# A minibinder against the NTR domain of complement C4

The target was the NTR domain of complement C4 from the guinea pig, Cavia porcellus.

Target sequence: CPRQRRALERGLQDEDRYRMKFACYHPRVEYGFQVRVLREDSRAAFRLFETKIIQVLHFTKDAKAAADQTRNFLVRDSCRLHLEPGREYLIMGLDGITSDLKGDPQYLLDSKSWIEEMPSERLCRSTRQRAACAQLNDFIQEYSTLGC

Starting binder sequence: SLEALLKKFAFSGYFGDMLEYRDELKELYDIKEKMEEKAKSDEDQEDARFKVRKILRKILKAFEKKAKGGKEGKKSVQKFKKFLRKIYRALFQ

Backbone model:
Amino acid sequence: CPRQRRALERGLQDEDRYRMKFACYHPRVEYGFQVRVLREDSRAAFRLFETKIIQVLHFTKDAKAAADQTRNFLVRDSCRLHLEPGREYLIMGLDGITSDLKGDPQYLLDSKSWIEEMPSERLCRSTRQRAACAQLNDFIQEYSTLGC
Amino acid sequence: SLEALLKKFAFSGYFGDMLEYRDELKELYDIKEKMEEKAKSDEDQEDARFKVRKILRKILKAFEKKAKGGKEGKKSVQKFKKFLRKIYRALFQ
Repeated sequence: CPRQRRALERGLQDEDRYRMKFACYHPRVEYGFQVRVLREDSRAAFRLFETKIIQVLHFTKDAKAAADQTRNFLVRDSCRLHLEPGREYLIMGLDGITSDLKGDPQYLLDSKSWIEEMPSERLCRSTRQRAACAQLNDFIQEYSTLGC
Repeated sequence: SLEALLKKFAFSGYFGDMLEYRDELKELYDIKEKMEEKAKSDEDQEDARFKVRKILRKILKAFEKKAKGGKEGKKSVQKFKKFLRKIYRALFQ
């Protein structure tokens, strides 16, 4: 089951180095997105999160992925993962790209997924967390611009 | 090669005056020389890439501050990002 990381939970403790290491070196992820959750639904043994892509950081098999498109993420219901509608998340995964019944891409979240809640604007304005927030934004821009 | 890329853009003036980034470019060359002088472990290569990414991010931030607003500025920033990606690849390939 995937672990959800709370916004800026480790602060400045080299989170960018850990994020880059996960994305590139254990092994290289097949996708990376910043998304906003639109709704949550239950589908038998799975929980489904419909999301809007805010920014594509990386993809290999989902060639049509672009900002403003929707993508569905699934997790086994037994994992009790909750992604809040209206909130944004950084999601990176080593695999799990699959297709729905129509052949459209969808994503199965598991223990090999990085799921990190994006910080609110209010948290990023705080003097305690401003630097950590900037560090996260630097990672997103560096990874989307330079790759591995 | 890195030298060929920098000569092309310095000669053209396409992204403005490359002398603005003289200190950052020196840091990049120092990293390149250190990597060429010794056999490097995977950890050493990860460290070098991390340092280069931070230097290139600093250069990008400075360019973005000077870029024009609107469509023309956004387009020039995207072209500069592609140039920085070429520099990054030249350093590690």

All structures, and all effects of mutations on binding, were computed rather than measured.

## Helices 3 and 4 across the binding site

The first variant of the starting binder was Lys54→Met/Tyr88→Glu. Lys54, on helix 3, had formed salt bridges with target Asp16 and Glu142, while Tyr88, on helix 4, had rested against target Leu146 and Cys148. The pair was predicted to destabilize the complex severely, and no reliable binding mode emerged. Removing a charge partner or placing a carboxylate beside nonpolar residues could each have been responsible.

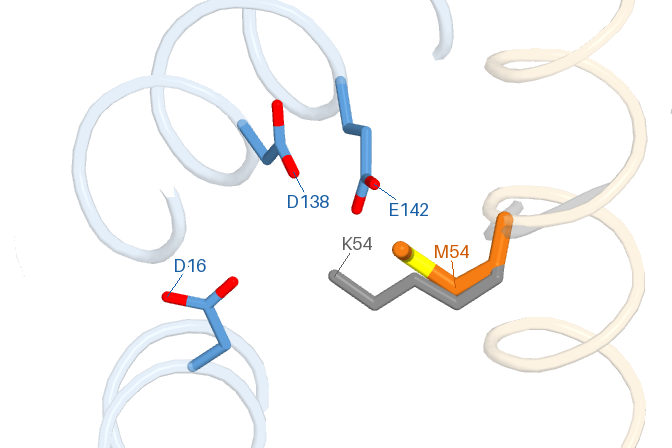
Lys54→Met overlaid on the earlier pose, with the old side chain gray, the new one orange, and target Asp16, Asp138 and Glu142 blue. In every panel, a dashed line is a polar contact in that particular model; the discussion ignores those that don't recur across predictions.

The starting design remained the template, the best design so far, for Arg53→His/Arg57→Tyr on helix 3. Arg53 had lain against target Met20 and Leu146 and hydrogen-bonded to the Cys148 backbone; Arg57 had paired with target Asp138. Predicted affinity decreased. His53 kept the nonpolar contacts and bonded to the target Gly147 backbone instead, while Tyr57 touched target Gln141 and Glu142. Target Asp138 lost its salt bridges to binder positions 57 and 61, a plausible cause.

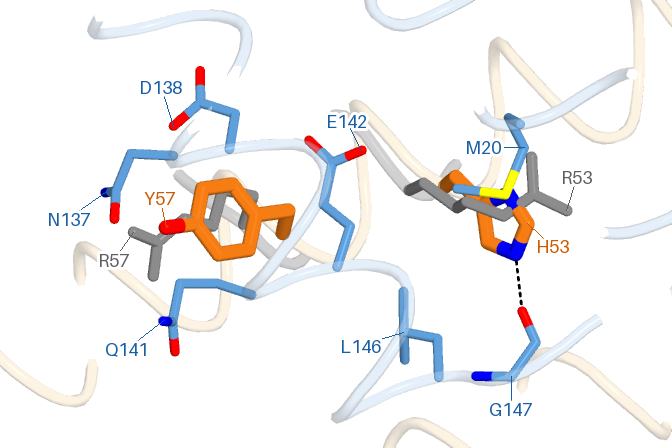
Arg53→His/Arg57→Tyr among target Met20, Asp138, Gln141, Glu142, Leu146 and Gly147.

Arg53→Glu/Lys61→Thr changed the same arginine near the target's C-terminus, along with a helix 3 lysine that had paired with target Asp138. The variant ranked far worse and could not be placed with confidence. The shift toward negative charge probably suited this acidic surface poorly.

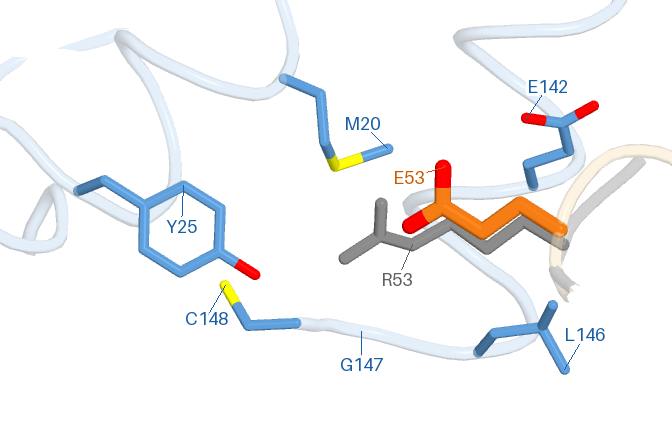
Arg53→Glu overlaid on the template's pose, near target Met20, Glu142, Leu146 and Cys148.

In Glu46→Asp/Leu84→Trp, the helix 3 glutamate had leaned on target Tyr25, and the helix 4 leucine had only grazed target Leu146. The mutations were predicted to impair binding greatly. With no dependable model of the complex, a shorter reach at 46 and crowding at 84 remained guesses.

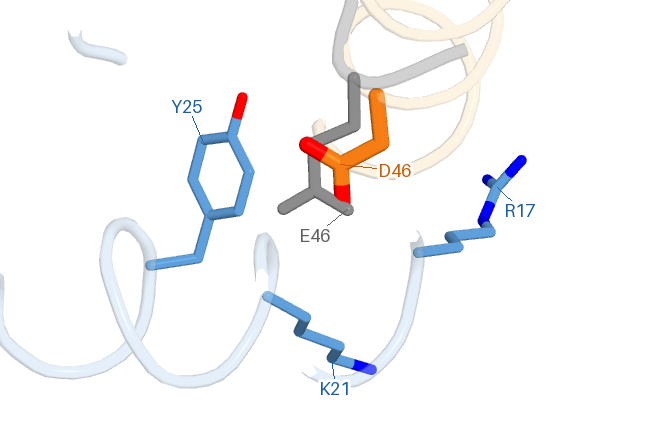
Glu46→Asp beside target Arg17, Lys21 and Tyr25.

Lys61→Leu/Arg85→Glu replaced the lysine paired with target Asp138 and a helix 4 arginine that had hydrogen-bonded to the target Thr145 backbone. Predicted affinity decreased sharply, and the binder's position became uncertain. Losing positive charge opposite an acidic region was again a possible explanation.

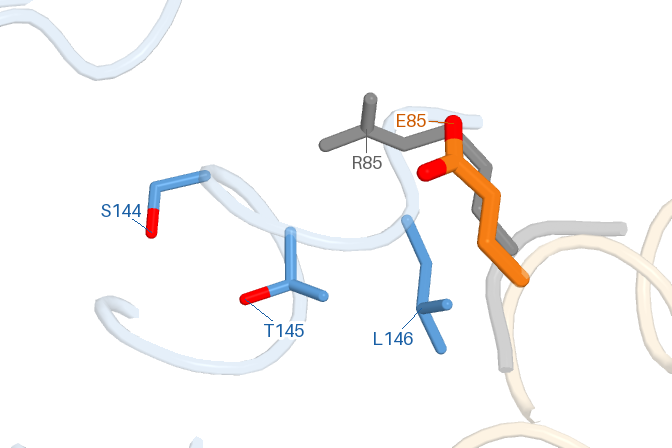
Arg85→Glu beside target Ser144, Thr145 and Leu146.

Arg85→Lys/Tyr88→Phe altered helix 4 residues that had hydrogen-bonded to the target backbone, at Thr145 and Cys148 respectively. The combination was predicted to stabilize the complex and became the template. Lys85 now lay against target Leu146, Phe88 kept the ring's contacts with Leu146 and Cys148, and binder Arg53 gained contact with target Glu142 and a bond to the Gly147 backbone. Nonpolar packing may have mattered more here than the original hydrogen bonds, though neither mutation was tested alone.

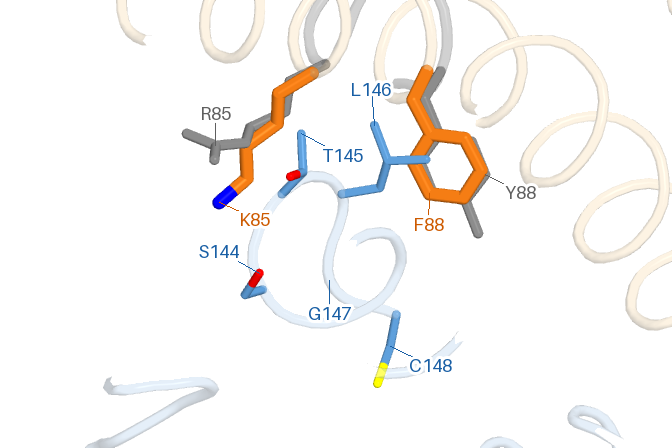
Arg85→Lys/Tyr88→Phe along target Ser144 through Cys148.

Lys86→Arg changed a helix 4 residue that had made no lasting contact with the target. It was predicted to be neutral and was not kept. Arginine did not engage the target either, which probably explained the result.

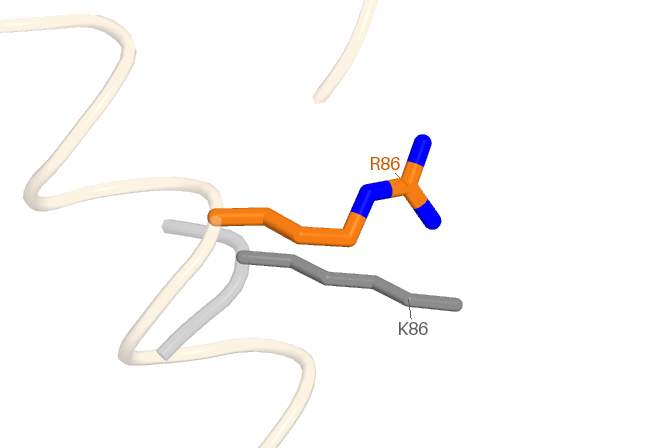
Lys86→Arg, with no target residue near enough to be drawn.

## Helix 3 opposite the target's helices and Tyr25 loop

Before Phe50→Ile/Arg57→Lys, the binder's phenyl ring had rested on target Arg17, and its arginine had bridged to target Asp138 while touching Gln141 and Glu142. The variant was predicted to be strongly deleterious and gave no convincing bound arrangement. Isoleucine lacks a flat aromatic face and lysine offers fewer hydrogen bonds than arginine; either difference might have mattered.

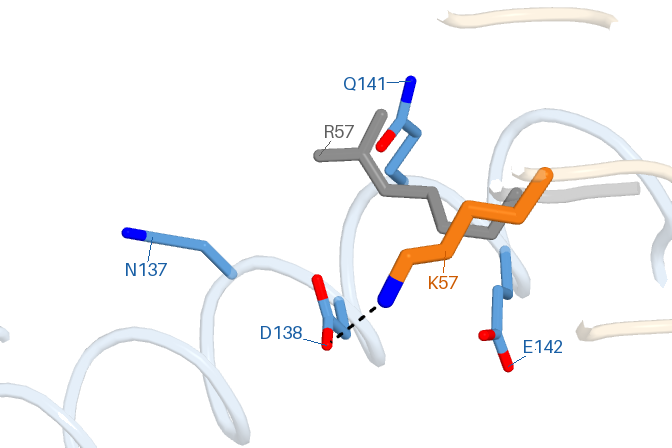
Arg57→Lys near target Asn137, Asp138, Gln141 and Glu142.

Lys54→Leu changed only the lysine that had bridged target Asp16 and Glu142. It ranked far worse than the template. Leu54 made no persistent contact, and a new salt bridge from binder Arg57 to target Asp16 did not compensate. The site appeared to need a positive charge between these carboxylates, consistent with the earlier Met54 variant.

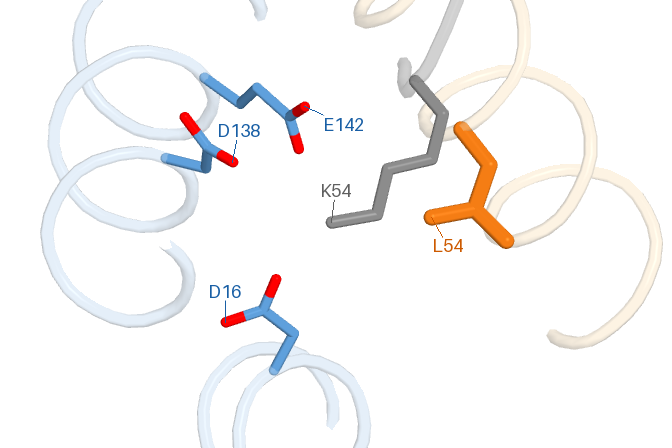
Lys54→Leu facing target Asp16, Asp138 and Glu142.

Arg49→Asp reversed the charge of a helix 3 residue that had hydrogen-bonded to the target Cys148 backbone. Predicted affinity increased, and the mutation joined the template. Asp49 sat against target Tyr25 and hydrogen-bonded to it. Binder Glu46 gained a salt bridge to target Lys21 and binder Phe50 reached target Met20, although binder Arg53 lost its bond to target Cys148. A carboxylate readily accepts a hydrogen bond from tyrosine, which likely helped seat this part of the helix.

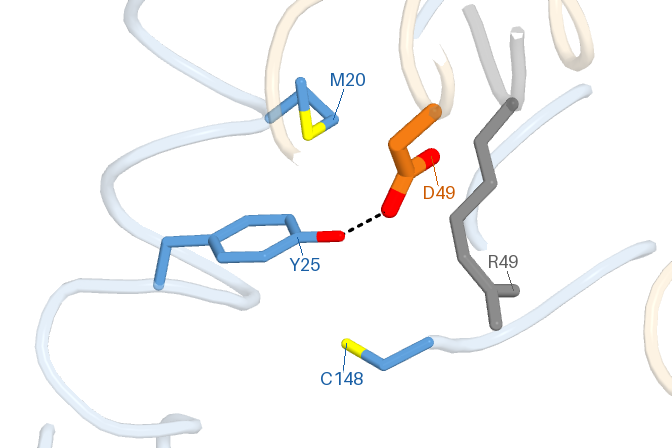
Arg49→Asp near target Met20, Tyr25 and Cys148.

Asp49→Glu/Arg57→His lengthened that partner of target Tyr25 and replaced an arginine that by then paired with target Asp138 and Glu142. The variant was predicted to be beneficial, and both mutations were carried forward. Glu49 kept its hold on target Tyr25, to which binder Arg53 now also hydrogen-bonded. His57 fitted against target Asp138, Gln141 and Glu142 and hydrogen-bonded to Glu142, suggesting that a compact polar ring could stand in for the salt bridges.

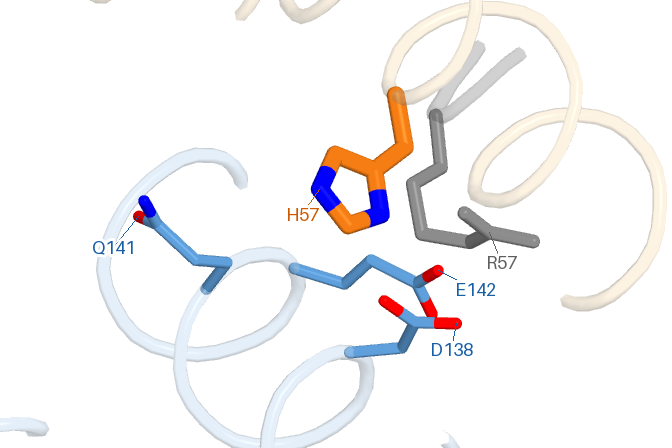
Arg57→His against target Asp138, Gln141 and Glu142.

Lys40→Leu/Glu49→Asp combined a binder loop position that had lacked stable target contacts with the acid bonded to target Tyr25. Predicted affinity was essentially unchanged, and the template stayed. Leu40 remained unengaged and Asp49 still bonded to Tyr25. Either acid apparently served, which pointed to His57 as the likelier source of the preceding gain.

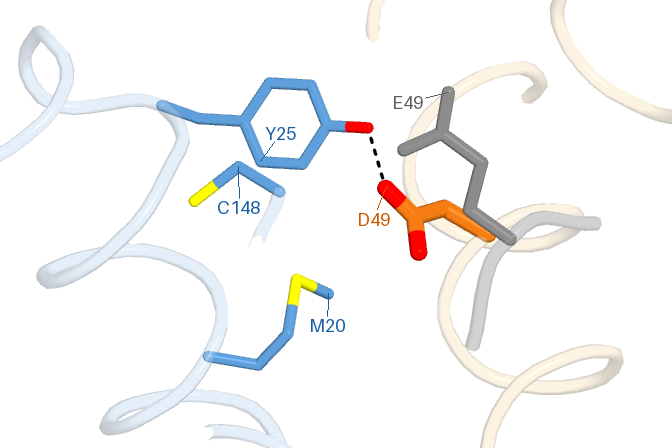
Glu49→Asp near target Met20, Tyr25 and Cys148.

## Around target Leu146 and the neighboring charges

Glu46→Leu/Phe88→Trp replaced the glutamate that had paired with target Lys21 and touched Tyr25, and the ring lying on target Leu146. Together they were predicted to impair binding. Leu46 still touched Tyr25 but could form no salt bridge, Trp88 reached target Leu146 and Cys148, and binder His57 lost its hydrogen bond to target Glu142. The polar losses may have outweighed the larger ring's added contact.

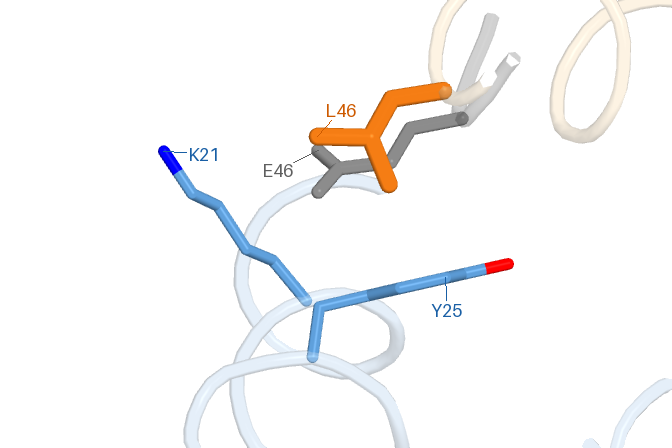
Glu46→Leu beside target Lys21 and Tyr25.

In Glu49→Asp/Lys85→Phe, the old residues had contacted target Tyr25 and Leu146 respectively. This variant ranked worse. Both replacements kept those partners, while binder Arg53 lost its bond to target Tyr25. Because that loss had also accompanied Asp49 in the neutral variant, Phe85 was the likelier cause, although the contacts did not show why.

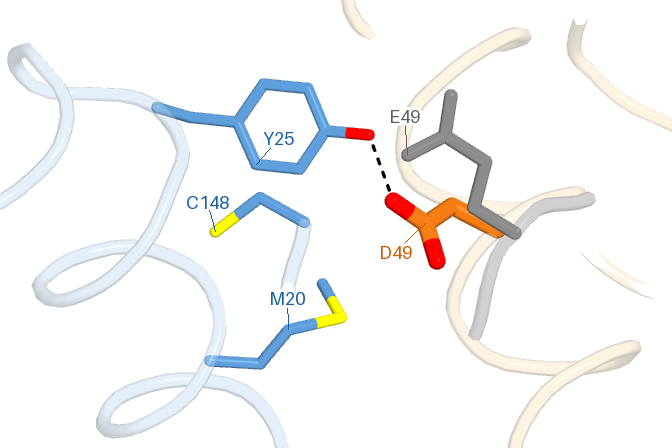
Glu49→Asp with target Met20, Tyr25 and Cys148.

Arg89→Lys exchanged a helix 4 residue that had no regular partner on the target. The mutation was predicted to be neutral and was not adopted. Lys89 likewise stayed out of contact and preserved the charge, so the interface presumably felt little difference.

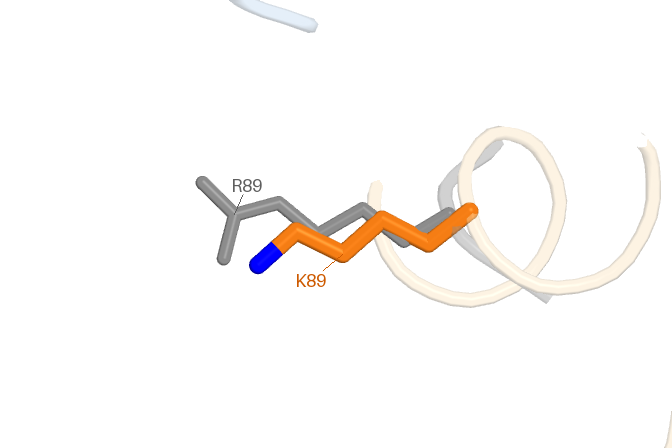
Arg89→Lys, with no target residue within drawing range.

Arg53→Trp/Lys54→Arg changed adjacent helix 3 residues. Arg53 had touched target Met20 and Leu146 and hydrogen-bonded to Tyr25 and the Gly147 backbone; Lys54 had bridged target Asp16 and Glu142. The pair was predicted to destabilize the complex greatly, leaving no trustworthy pose. Tryptophan probably could not reproduce arginine's polar contacts, but a poor fit of the bulkier Arg54 was also possible.

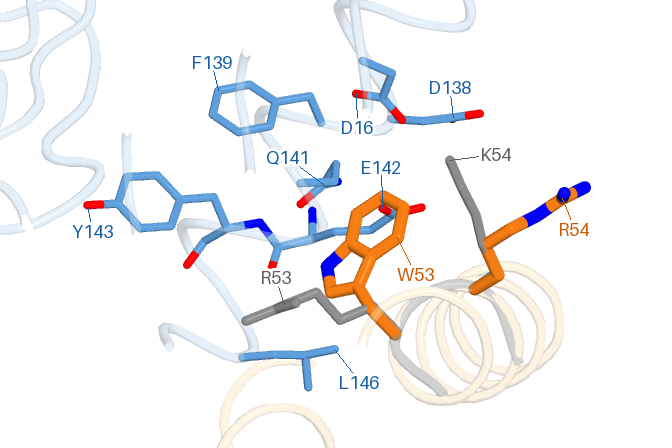
Arg53→Trp/Lys54→Arg overlaid on the template's pose, near target Asp16, Asp138, Glu142 and Leu146.

## The whole interface

The best design carried Arg49→Glu/Arg57→His/Arg85→Lys/Tyr88→Phe. It ranked far better than the start, and its interface was predicted with confidence.

Final binder sequence: SLEALLKKFAFSGYFGDMLEYRDELKELYDIKEKMEEKAKSDEDQEDAEFKVRKILHKILKAFEKKAKGGKEGKKSVQKFKKFLKKIFRALFQ

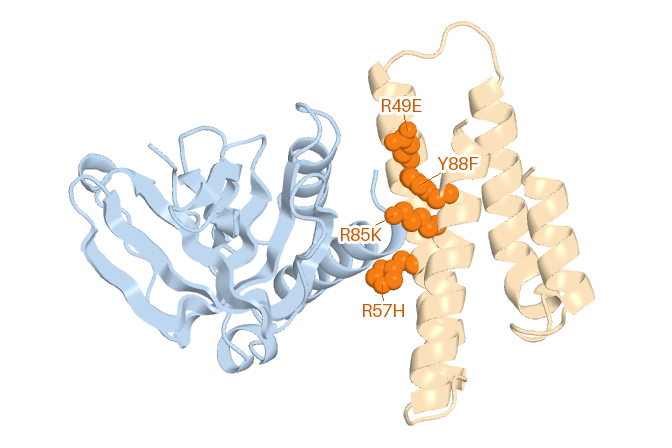
The final complex, with the target pale blue, the binder pale orange, and side chains that differ from the start as orange spheres.

The predictions favored a helix 3 that matched the target's charges locally. Toward one end, binder Glu46 and Asp47 paired with target Lys21 and Arg17, and either acid at 49 bonded to target Tyr25. Centrally, binder Phe50 covered target Asp16 and Arg17, while binder Arg53 combined packing with hydrogen bonds. Farther along, binder Lys54, His57 and Lys61 met target Asp16, Asp138 and Glu142, with the clearest evidence for lysine at 54. Binder Leu56, Lys85 and Phe88 supplied nonpolar surface around target Leu146, and binder Lys81 lay against target Thr145.

The predictions argued against a hydrophobic residue at binder position 54 and preferred an acid to arginine at 49. More tentatively, because these came in paired mutations, they disfavored acids at 53, 85 or 88, larger aromatics at 53, 57, 84, 85 or 88, and replacement of Glu46, Phe50 or Lys61. Conservative swaps at 86 and 89 offered no predicted gain.